The target is a hemerythrin family protein from Propionivibrio, or possibly one domain of it. The site is a mostly helical surface, where acidic E66, E89, D92, E93 and E96 lie alongside hydrophobic F62, L63, V81, V85 and L88, with K102 on a loop.

Target sequence: MSTETMSTISDFNQKSHDETDAEHRVQVELLNELCEAVKKNAPPTVISDIFQQLVDYSKAHFLSEELLMRQMSYDDYEDHVGDHVRMLEALDEIAEAQASGKSVLVSGKAESILKFIKQHIATRDQRFADFLLRGVK

Starting nanobody: QVQLVESGGGLVQAGGSLRLSCGASGTIVSDYSMGWYRQASGKQRELVASIYKDDSELYADSVKGRFTISRDNAKNTVYLQMNSLKPEDTAVYYCKAARRRGYIRLIYWGQGTQVTVSS

Predicted complex (target, then binder):
């Protein structure tokens, strides 16, 4: 009972962590697509479409994750949300650069966000996954 | 309360220079993306230059190479150095500060300073 129950709880929490990792992969893929579209001098409408998808996906993902953290009374909630706000601010800067046609600046800022997201996953998301693994007993 | 006050505008002959200043109170300029916009009579407000928290800079094509944005954190002030001024640069220049608080964008504007370039 206890070993199978602990394994089942661990599997659920690992699945939740894996799904969060998959969602961050979508963010990374959209950022890579943005950088590639800028490199290829894609039409501004194509670049804007990719960028809008990135913004919409990021907001939805951040809100979903933050809601779960509040539901679970996550003790590092404020620092985690701080990272999400920093990423949203970086997206605002890309929006201004894109509207002004500065493709080199768009690519540079997107690469900076990619670095930040990788660090966020390796630190903050892992901490939340570890928190979920301890569960409610 | 965040307040932005522009100064340094005026009348100048073509080819001349001006330096605009944007003094901030109620906040710290290094916490914001700062920028200069301008609005000529009868036209839409347009971006002139921005300086971001990482000190990267953005310029409109029409001013590139002639204008320089900079930030002095000790004086809590953002500057726009305008060289080789042209009559087409005549406009009201506005300082902008932008950041986020959560999912809300906070945007503040100054009252504007007139720049007039005579031929």
């Amino acid at each position: 009972m206890s070993t199978e129950t602990m394994s089942t709880i661990s599997d659920f929490n690992q699945k939740s962590h894996d799904e969060t990792d998959a969602e961050h992969r979508v963010q990374v893929e959209l950022l890579n697509e943005l950088c590639e579209a800028v490199k290829k001098n894609a039409p501004p409408t194509v670049i804007s479409d990719i960028f809008q998808q990135l913004v919409d996906y990021s907001k939805a993902h951040f809100l979903s994750e933050e809601l779960l953290m509040r539901q679970m009374s996550y003790d590092d909630y404020e620092d985690h949300v701080g990272d999400h706000v920093r990423m949203l601010e970086a997206l605002d800067e890309i929006a201004e650069a894109q509207a002004s046609g500065k493709s080199v600046l768009v690519s540079g800022k997107a690469e900076s966000i990619l670095k930040f997201i990788k660090q966020h996953i390796a630190t903050r998301d892992q901490r939340f996954a570890d928190f979920l693994l301890r569960g409610v007993k | 309360q965040v307040q932005l006050v522009e100064s340094g505008g005026g009348l100048v002959q073509a080819g001349g220079s001006l330096r605009l200043s944007c003094g901030a109170s109620g906040t710290i300029v290094s916490d914001y993306s700062m920028g200069w916009y301008r609005q000529a009579s009868g036209k839409q407000r347009e971006l002139v230059a921005s300086i971001y928290k990482d000190d990267s800079e953005l310029y409109a094509d029409s001013v590139k190479g002639r204008f320089t944005i900079s930030r002095d954190n000790a004086k809590n002030t953002v500057y726009l150095q305008m060289n080789s001024l042209k009559p087409e640069d005549t406009a009201v220049y506005y300082c902008k500060a932008a950041r986020r608080r959560g999912y809300i964008r906070l945007i503040y504007w100054g009252q504007g300073t007139q720049v007039t370039v005579s031929s």

Numbering is sequential along each chain, and every change is in the nanobody binder. All structures and binding outcomes here are computed, not measured.

The first variant combines S50→P, Y52→D and L58→T in CDR2, and its predicted binding is much worse. No reliable pose emerges. Originally, binder S50 and Y52 hydrogen-bond to target E96, and L58 rests against it. Proline cannot donate that bond, and aspartate may repel the glutamate.

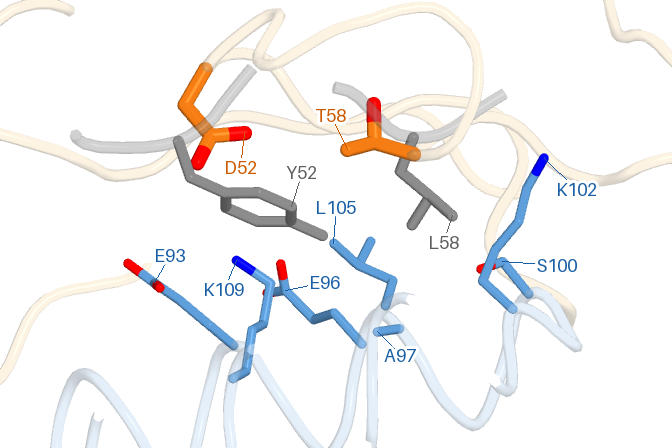
L58→T and Y52→D near target E93, E96 and K102, with old side chains gray, new ones orange and target residues blue. The close-ups each come from a single predicted structure, whose polar contacts are dashed; some don't hold up in repeat predictions, and the text doesn't count them.

Y52→I, L58→W and Y103→Q together probably impair binding severely, and the placement is uncertain. Isoleucine lacks the hydroxyl that binder Y52 offers target E96. In CDR3, glutamine removes a ring that lies against target F62, E66 and L88.

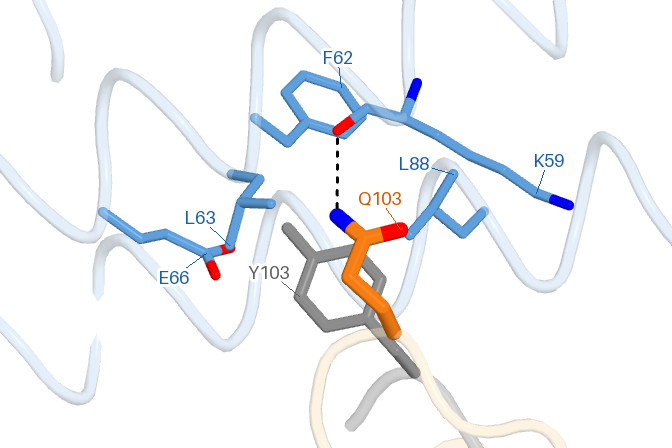
Y103→Q beside target F62, E66 and L88.

Between the working design and a variant with Y52→N, Y103→W and R105→D, the predicted better binder is the working design, by far. The variant has no dependable pose. Binder R105, in CDR3, normally forms a salt bridge with target D92, so aspartate could turn attraction into repulsion.

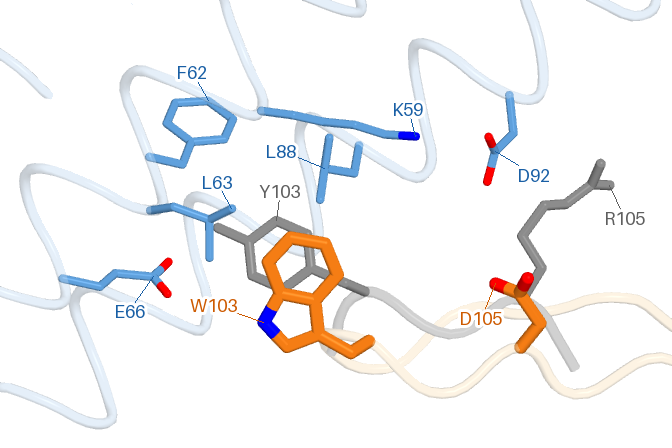
Y103→W and R105→D, laid onto the earlier pose, near target F62, E66 and D92.

Y52→M, R99→P and Y103→R are predicted to weaken binding greatly, leaving the pose unresolved. Binder R99 only grazes target E89, but proline may distort CDR3. Both tyrosines also go, along with the hydroxyls that reach target E96 and E66.

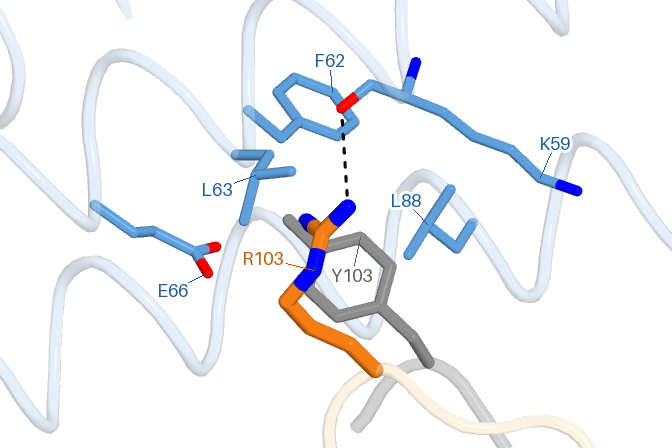
Y103→R near target K59, F62 and E66.

If we introduce Y52→L, K53→P and S56→L, we expect much looser binding. No clear pose is found. These CDR2 changes remove the polar groups that engage target E96, E89 and K109, respectively, and hydrophobic replacements seem poorly suited to such charged partners.

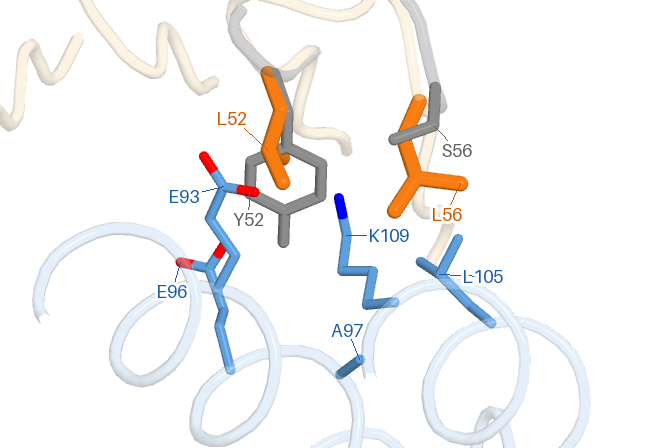
Y52→L and S56→L, laid onto the earlier pose, near target E93, E96 and K109.

With Y32→N and S33→H in CDR1 and G102→T in CDR3, predicted binding improves. Where binder S33 only brushed target E93, the longer histidine hydrogen-bonds to E96. Position 32 has no lasting contact either way, and position 102 still just skims target V85 and L88. Binder L58 and K96 lose their contacts with target E96. The new hydrogen bond may outweigh those losses, though no change is tested alone. This variant becomes the working design.

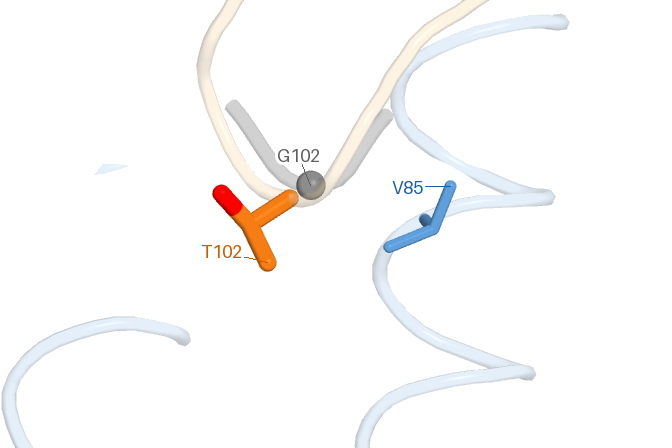
G102→T beside target V85.

R100→Y, T102→G and Y103→S, all in CDR3, probably make little difference to binding. Tyrosine trades the salt bridge between binder R100 and target D92 for a hydrogen bond, adds packing on V85 and removes a positive charge near target K59. Serine keeps contact with target F62 and hydrogen-bonds to E66, but covers less surface than Y103. Glycine, like threonine, touches the target only lightly. Gains and losses may cancel, and the working design stays.

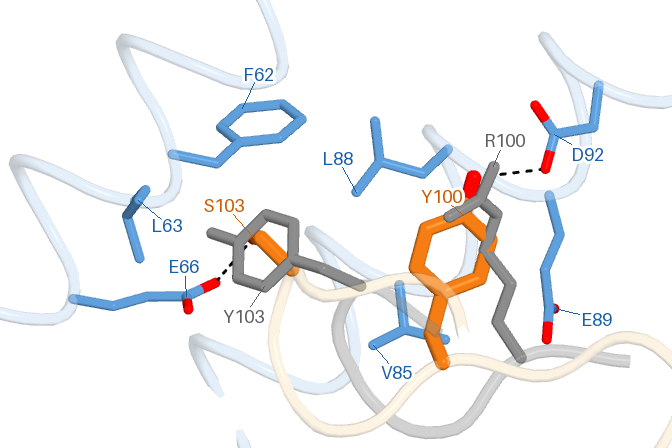
R100→Y and Y103→S with target F62, E66, V85, L88 and D92.

Between the working design and a variant with K53→R, A98→L and Y103→S, the predicted better binder is the working design. Arginine keeps the salt bridge to target E89, and leucine gains contact with D92. This time, however, binder S103 merely grazes target L88, and the tyrosine's hydrogen bonds to E66 and the L63 backbone are gone. What serine can do here seems to depend on the surrounding loop.

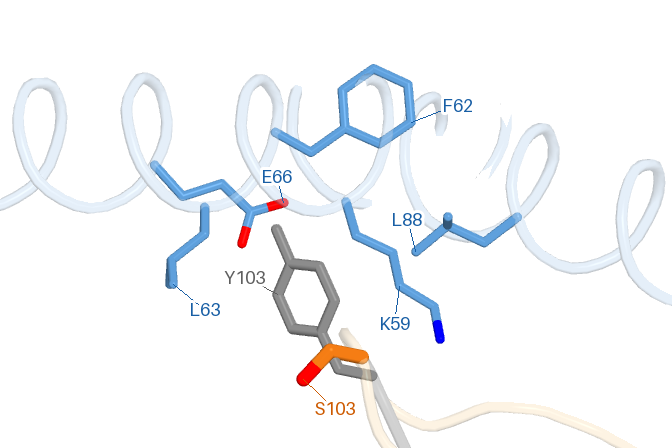
Y103→S near target F62, L63, E66 and L88.

R100→Y, R101→E and Y103→S are predicted to strengthen binding. Binder Y100 again lies across target V85, L88, E89 and D92, hydrogen-bonding to D92, while S103 meets F62 and L63 and hydrogen-bonds to E66. Binder H33 gives up its bond to target E96 and settles against E89.

Position 101 has no lasting contact before or after. Compared with the earlier Y100 and S103 pairing, this variant keeps T102 and adds E101, so either could matter, and the contacts do not settle which. All three changes enter the working design.

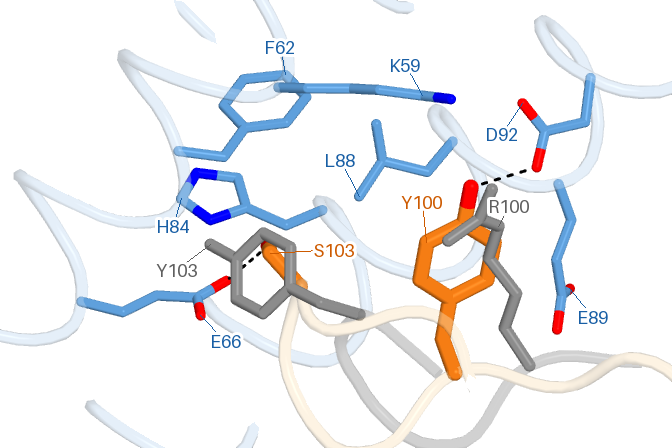
R100→Y and Y103→S with target K59, F62, E66, L88 and D92.

If we introduce Y52→V, S56→H and S103→G, we expect far looser binding. The pose cannot be trusted. In the working design, these binder positions hydrogen-bond to target E96, E93 and E66, respectively, and each change removes a hydroxyl.

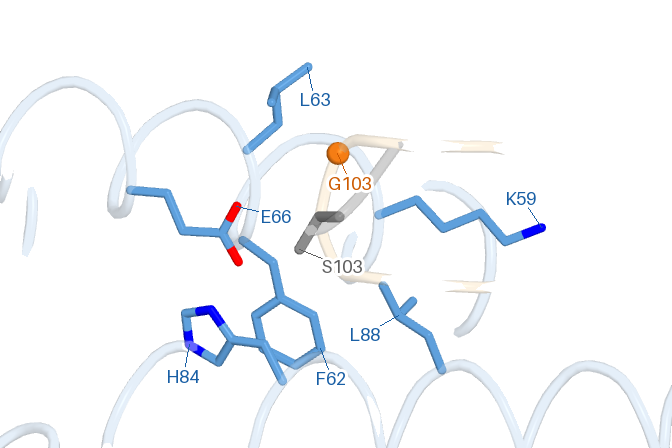
S103→G, laid onto the earlier pose, near target F62, L63 and E66.

With Y52→R, S103→L and R105→Y, predicted binding worsens sharply, and no firm pose appears. Arginine might seem a natural partner for target E93 and E96, but it lacks the ring that rests on E93. Leucine's side chain cannot hydrogen-bond to target E66, and tyrosine cannot keep the salt bridge to D92.

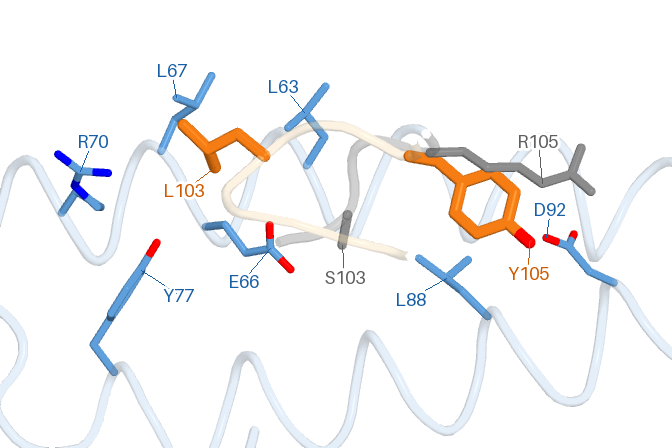
S103→L and R105→Y, laid onto the earlier pose, near target L63, E66 and D92.

Y52→Q, D54→R and L58→P probably impair binding badly, with no settled placement. Binder D54 sits near the like-charged target E93, so arginine looks sensible there. Any benefit may be swamped by losing the Y52 ring and the packing of binder L58 against target E96, A97 and K102.

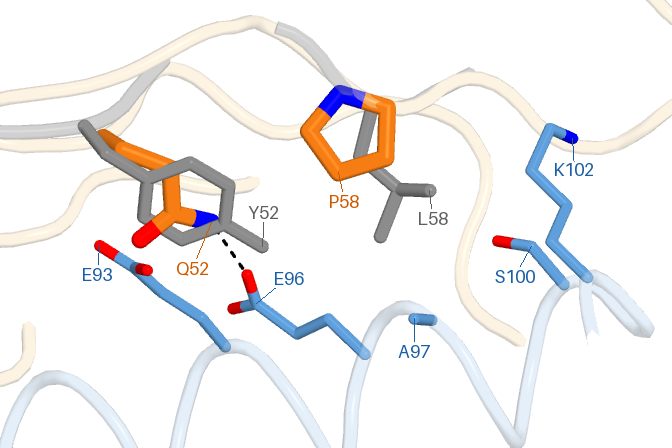
L58→P and Y52→Q near target E93, E96, A97 and K102.

Between the working design and a variant with K53→I, D54→N and S103→R, the working design is the far better predicted binder. The variant's pose is uncertain. Asparagine removes the negative charge near target E93, but isoleucine forfeits the salt bridge to E89, and arginine may fit poorly where serine meets F62, L63 and E66.

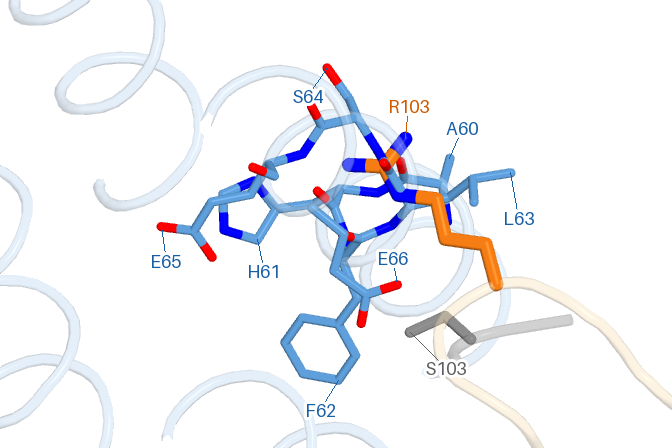
S103→R, laid onto the earlier pose, near target F62, L63 and E66.

H33→S, E101→D and T102→G are predicted to weaken binding greatly, and no reliable pose results. In the working design, binder H33 leans on target E89 and T102 on V81, while E101 has no lasting contact. Smaller side chains may lose that support, and glycine may loosen CDR3.

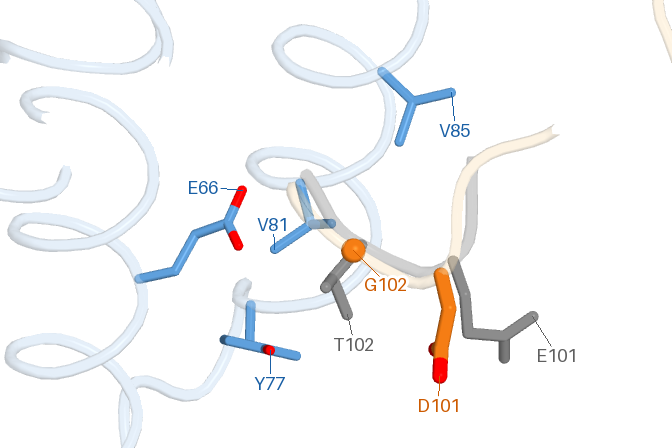
T102→G and E101→D near target E66, V81 and V85.

If we introduce D54→I, S56→F and R105→E, we expect much looser binding. Again the placement is unclear. Isoleucine removes a repulsive charge, but phenylalanine cannot keep the hydrogen bond to target E93, and glutamate would face target D92 with a like charge.

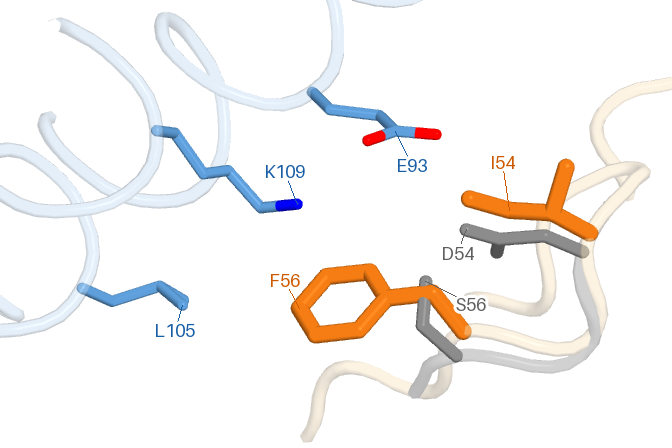
S56→F and D54→I near target E93, L105 and K109.

With K53→P, S56→L and L58→I, predicted binding worsens greatly, without a dependable pose. Isoleucine is a mild substitute for the leucine against target A97. The likelier costs are the salt bridge to target E89 and the hydrogen bond to E93, which proline and leucine cannot supply.

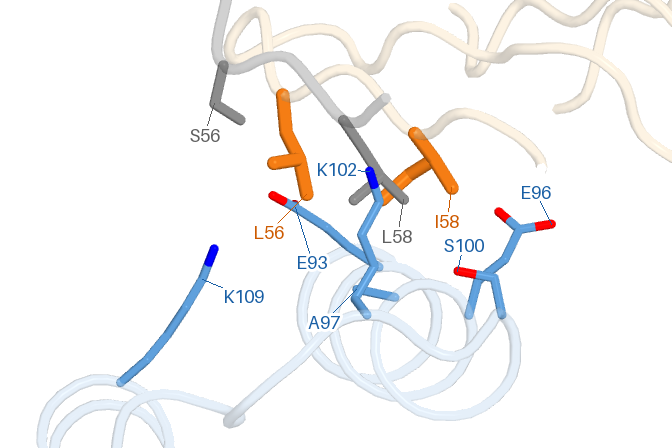
L58→I and S56→L near target E93, E96, A97 and K102.

S50→E, K53→R and L58→S probably impair binding severely. Here there is a pose to read. Binder E50 puts a negative charge beside target E96, where serine made a hydrogen bond. Binder R53 keeps the salt bridge to target E89, and S58 swaps leucine's packing for a hydrogen bond to K102.

In the framework, binder Y37 loses its bond to target E96 and D61 its salt bridge to K102. Binder R105 gains a salt bridge to target E96, apparently too little to offset the repulsion and lost contacts.

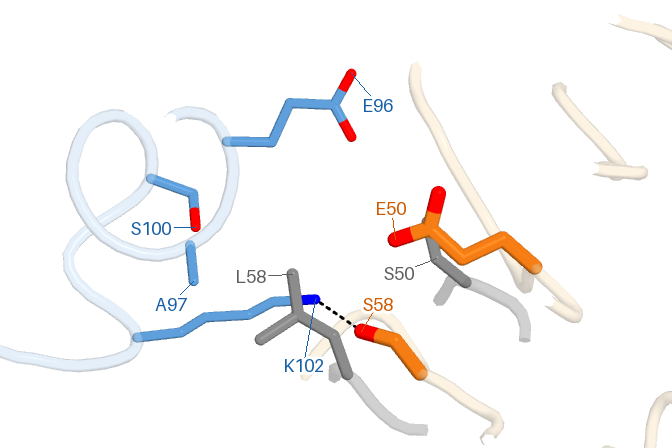
L58→S and S50→E with target E96, A97 and K102.

Between the working design and a variant with Y100→F, I104→T and R105→K, the predicted better binder is the working design, by a wide margin. The variant has no clear pose. Phenylalanine lacks the hydroxyl for bonding to target D92, and lysine may reach D92 less well than arginine. Binder I104 only brushes target L63. Such modest changes do not fully explain so large a drop.

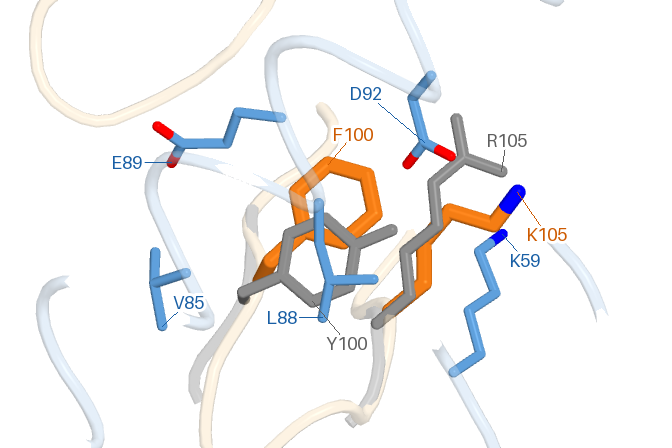
Y100→F and R105→K, laid onto the earlier pose, near target V85, L88 and D92.

The best design overall carries Y32→N, S33→H, R100→Y, R101→E, G102→T and Y103→S. It is predicted to bind better than the starting nanobody, with moderate confidence in its modelled interface.

Final nanobody: QVQLVESGGGLVQAGGSLRLSCGASGTIVSDNHMGWYRQASGKQRELVASIYKDDSELYADSVKGRFTISRDNAKNTVYLQMNSLKPEDTAVYYCKAARYETSIRLIYWGQGTQVTVSS

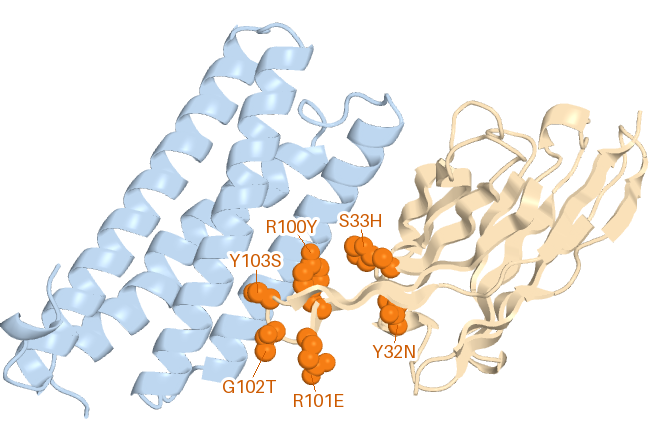
The final complex, with the target pale blue, the binder pale orange and side chains that differ from the start as orange spheres.

The predictions favor a binder that meets this target's acidic residues with hydrogen-bond donors and well-placed positive charges. Binder Y37, S50 and Y52 serve target E96, S56 serves E93, and K53 and R105 pair with E89 and D92. Histidine at binder position 33 adds packing on target E89, leucine at 58 covers E96 and A97, and D61 pairs with K102. In CDR3, the favored combination is tyrosine at 100 across target V85, L88 and D92, threonine at 102 against V81, and serine at 103 bonding to E66.

The predictions argue against acidic side chains at binder positions 50 and 105, proline in CDR2, and hydrophobic replacements for K53 or S56. Every variant that replaces Y52 fares far worse in the modelling, so that tyrosine looks worth keeping. Because the changes always come in groups, these preferences remain inferences about individual residues.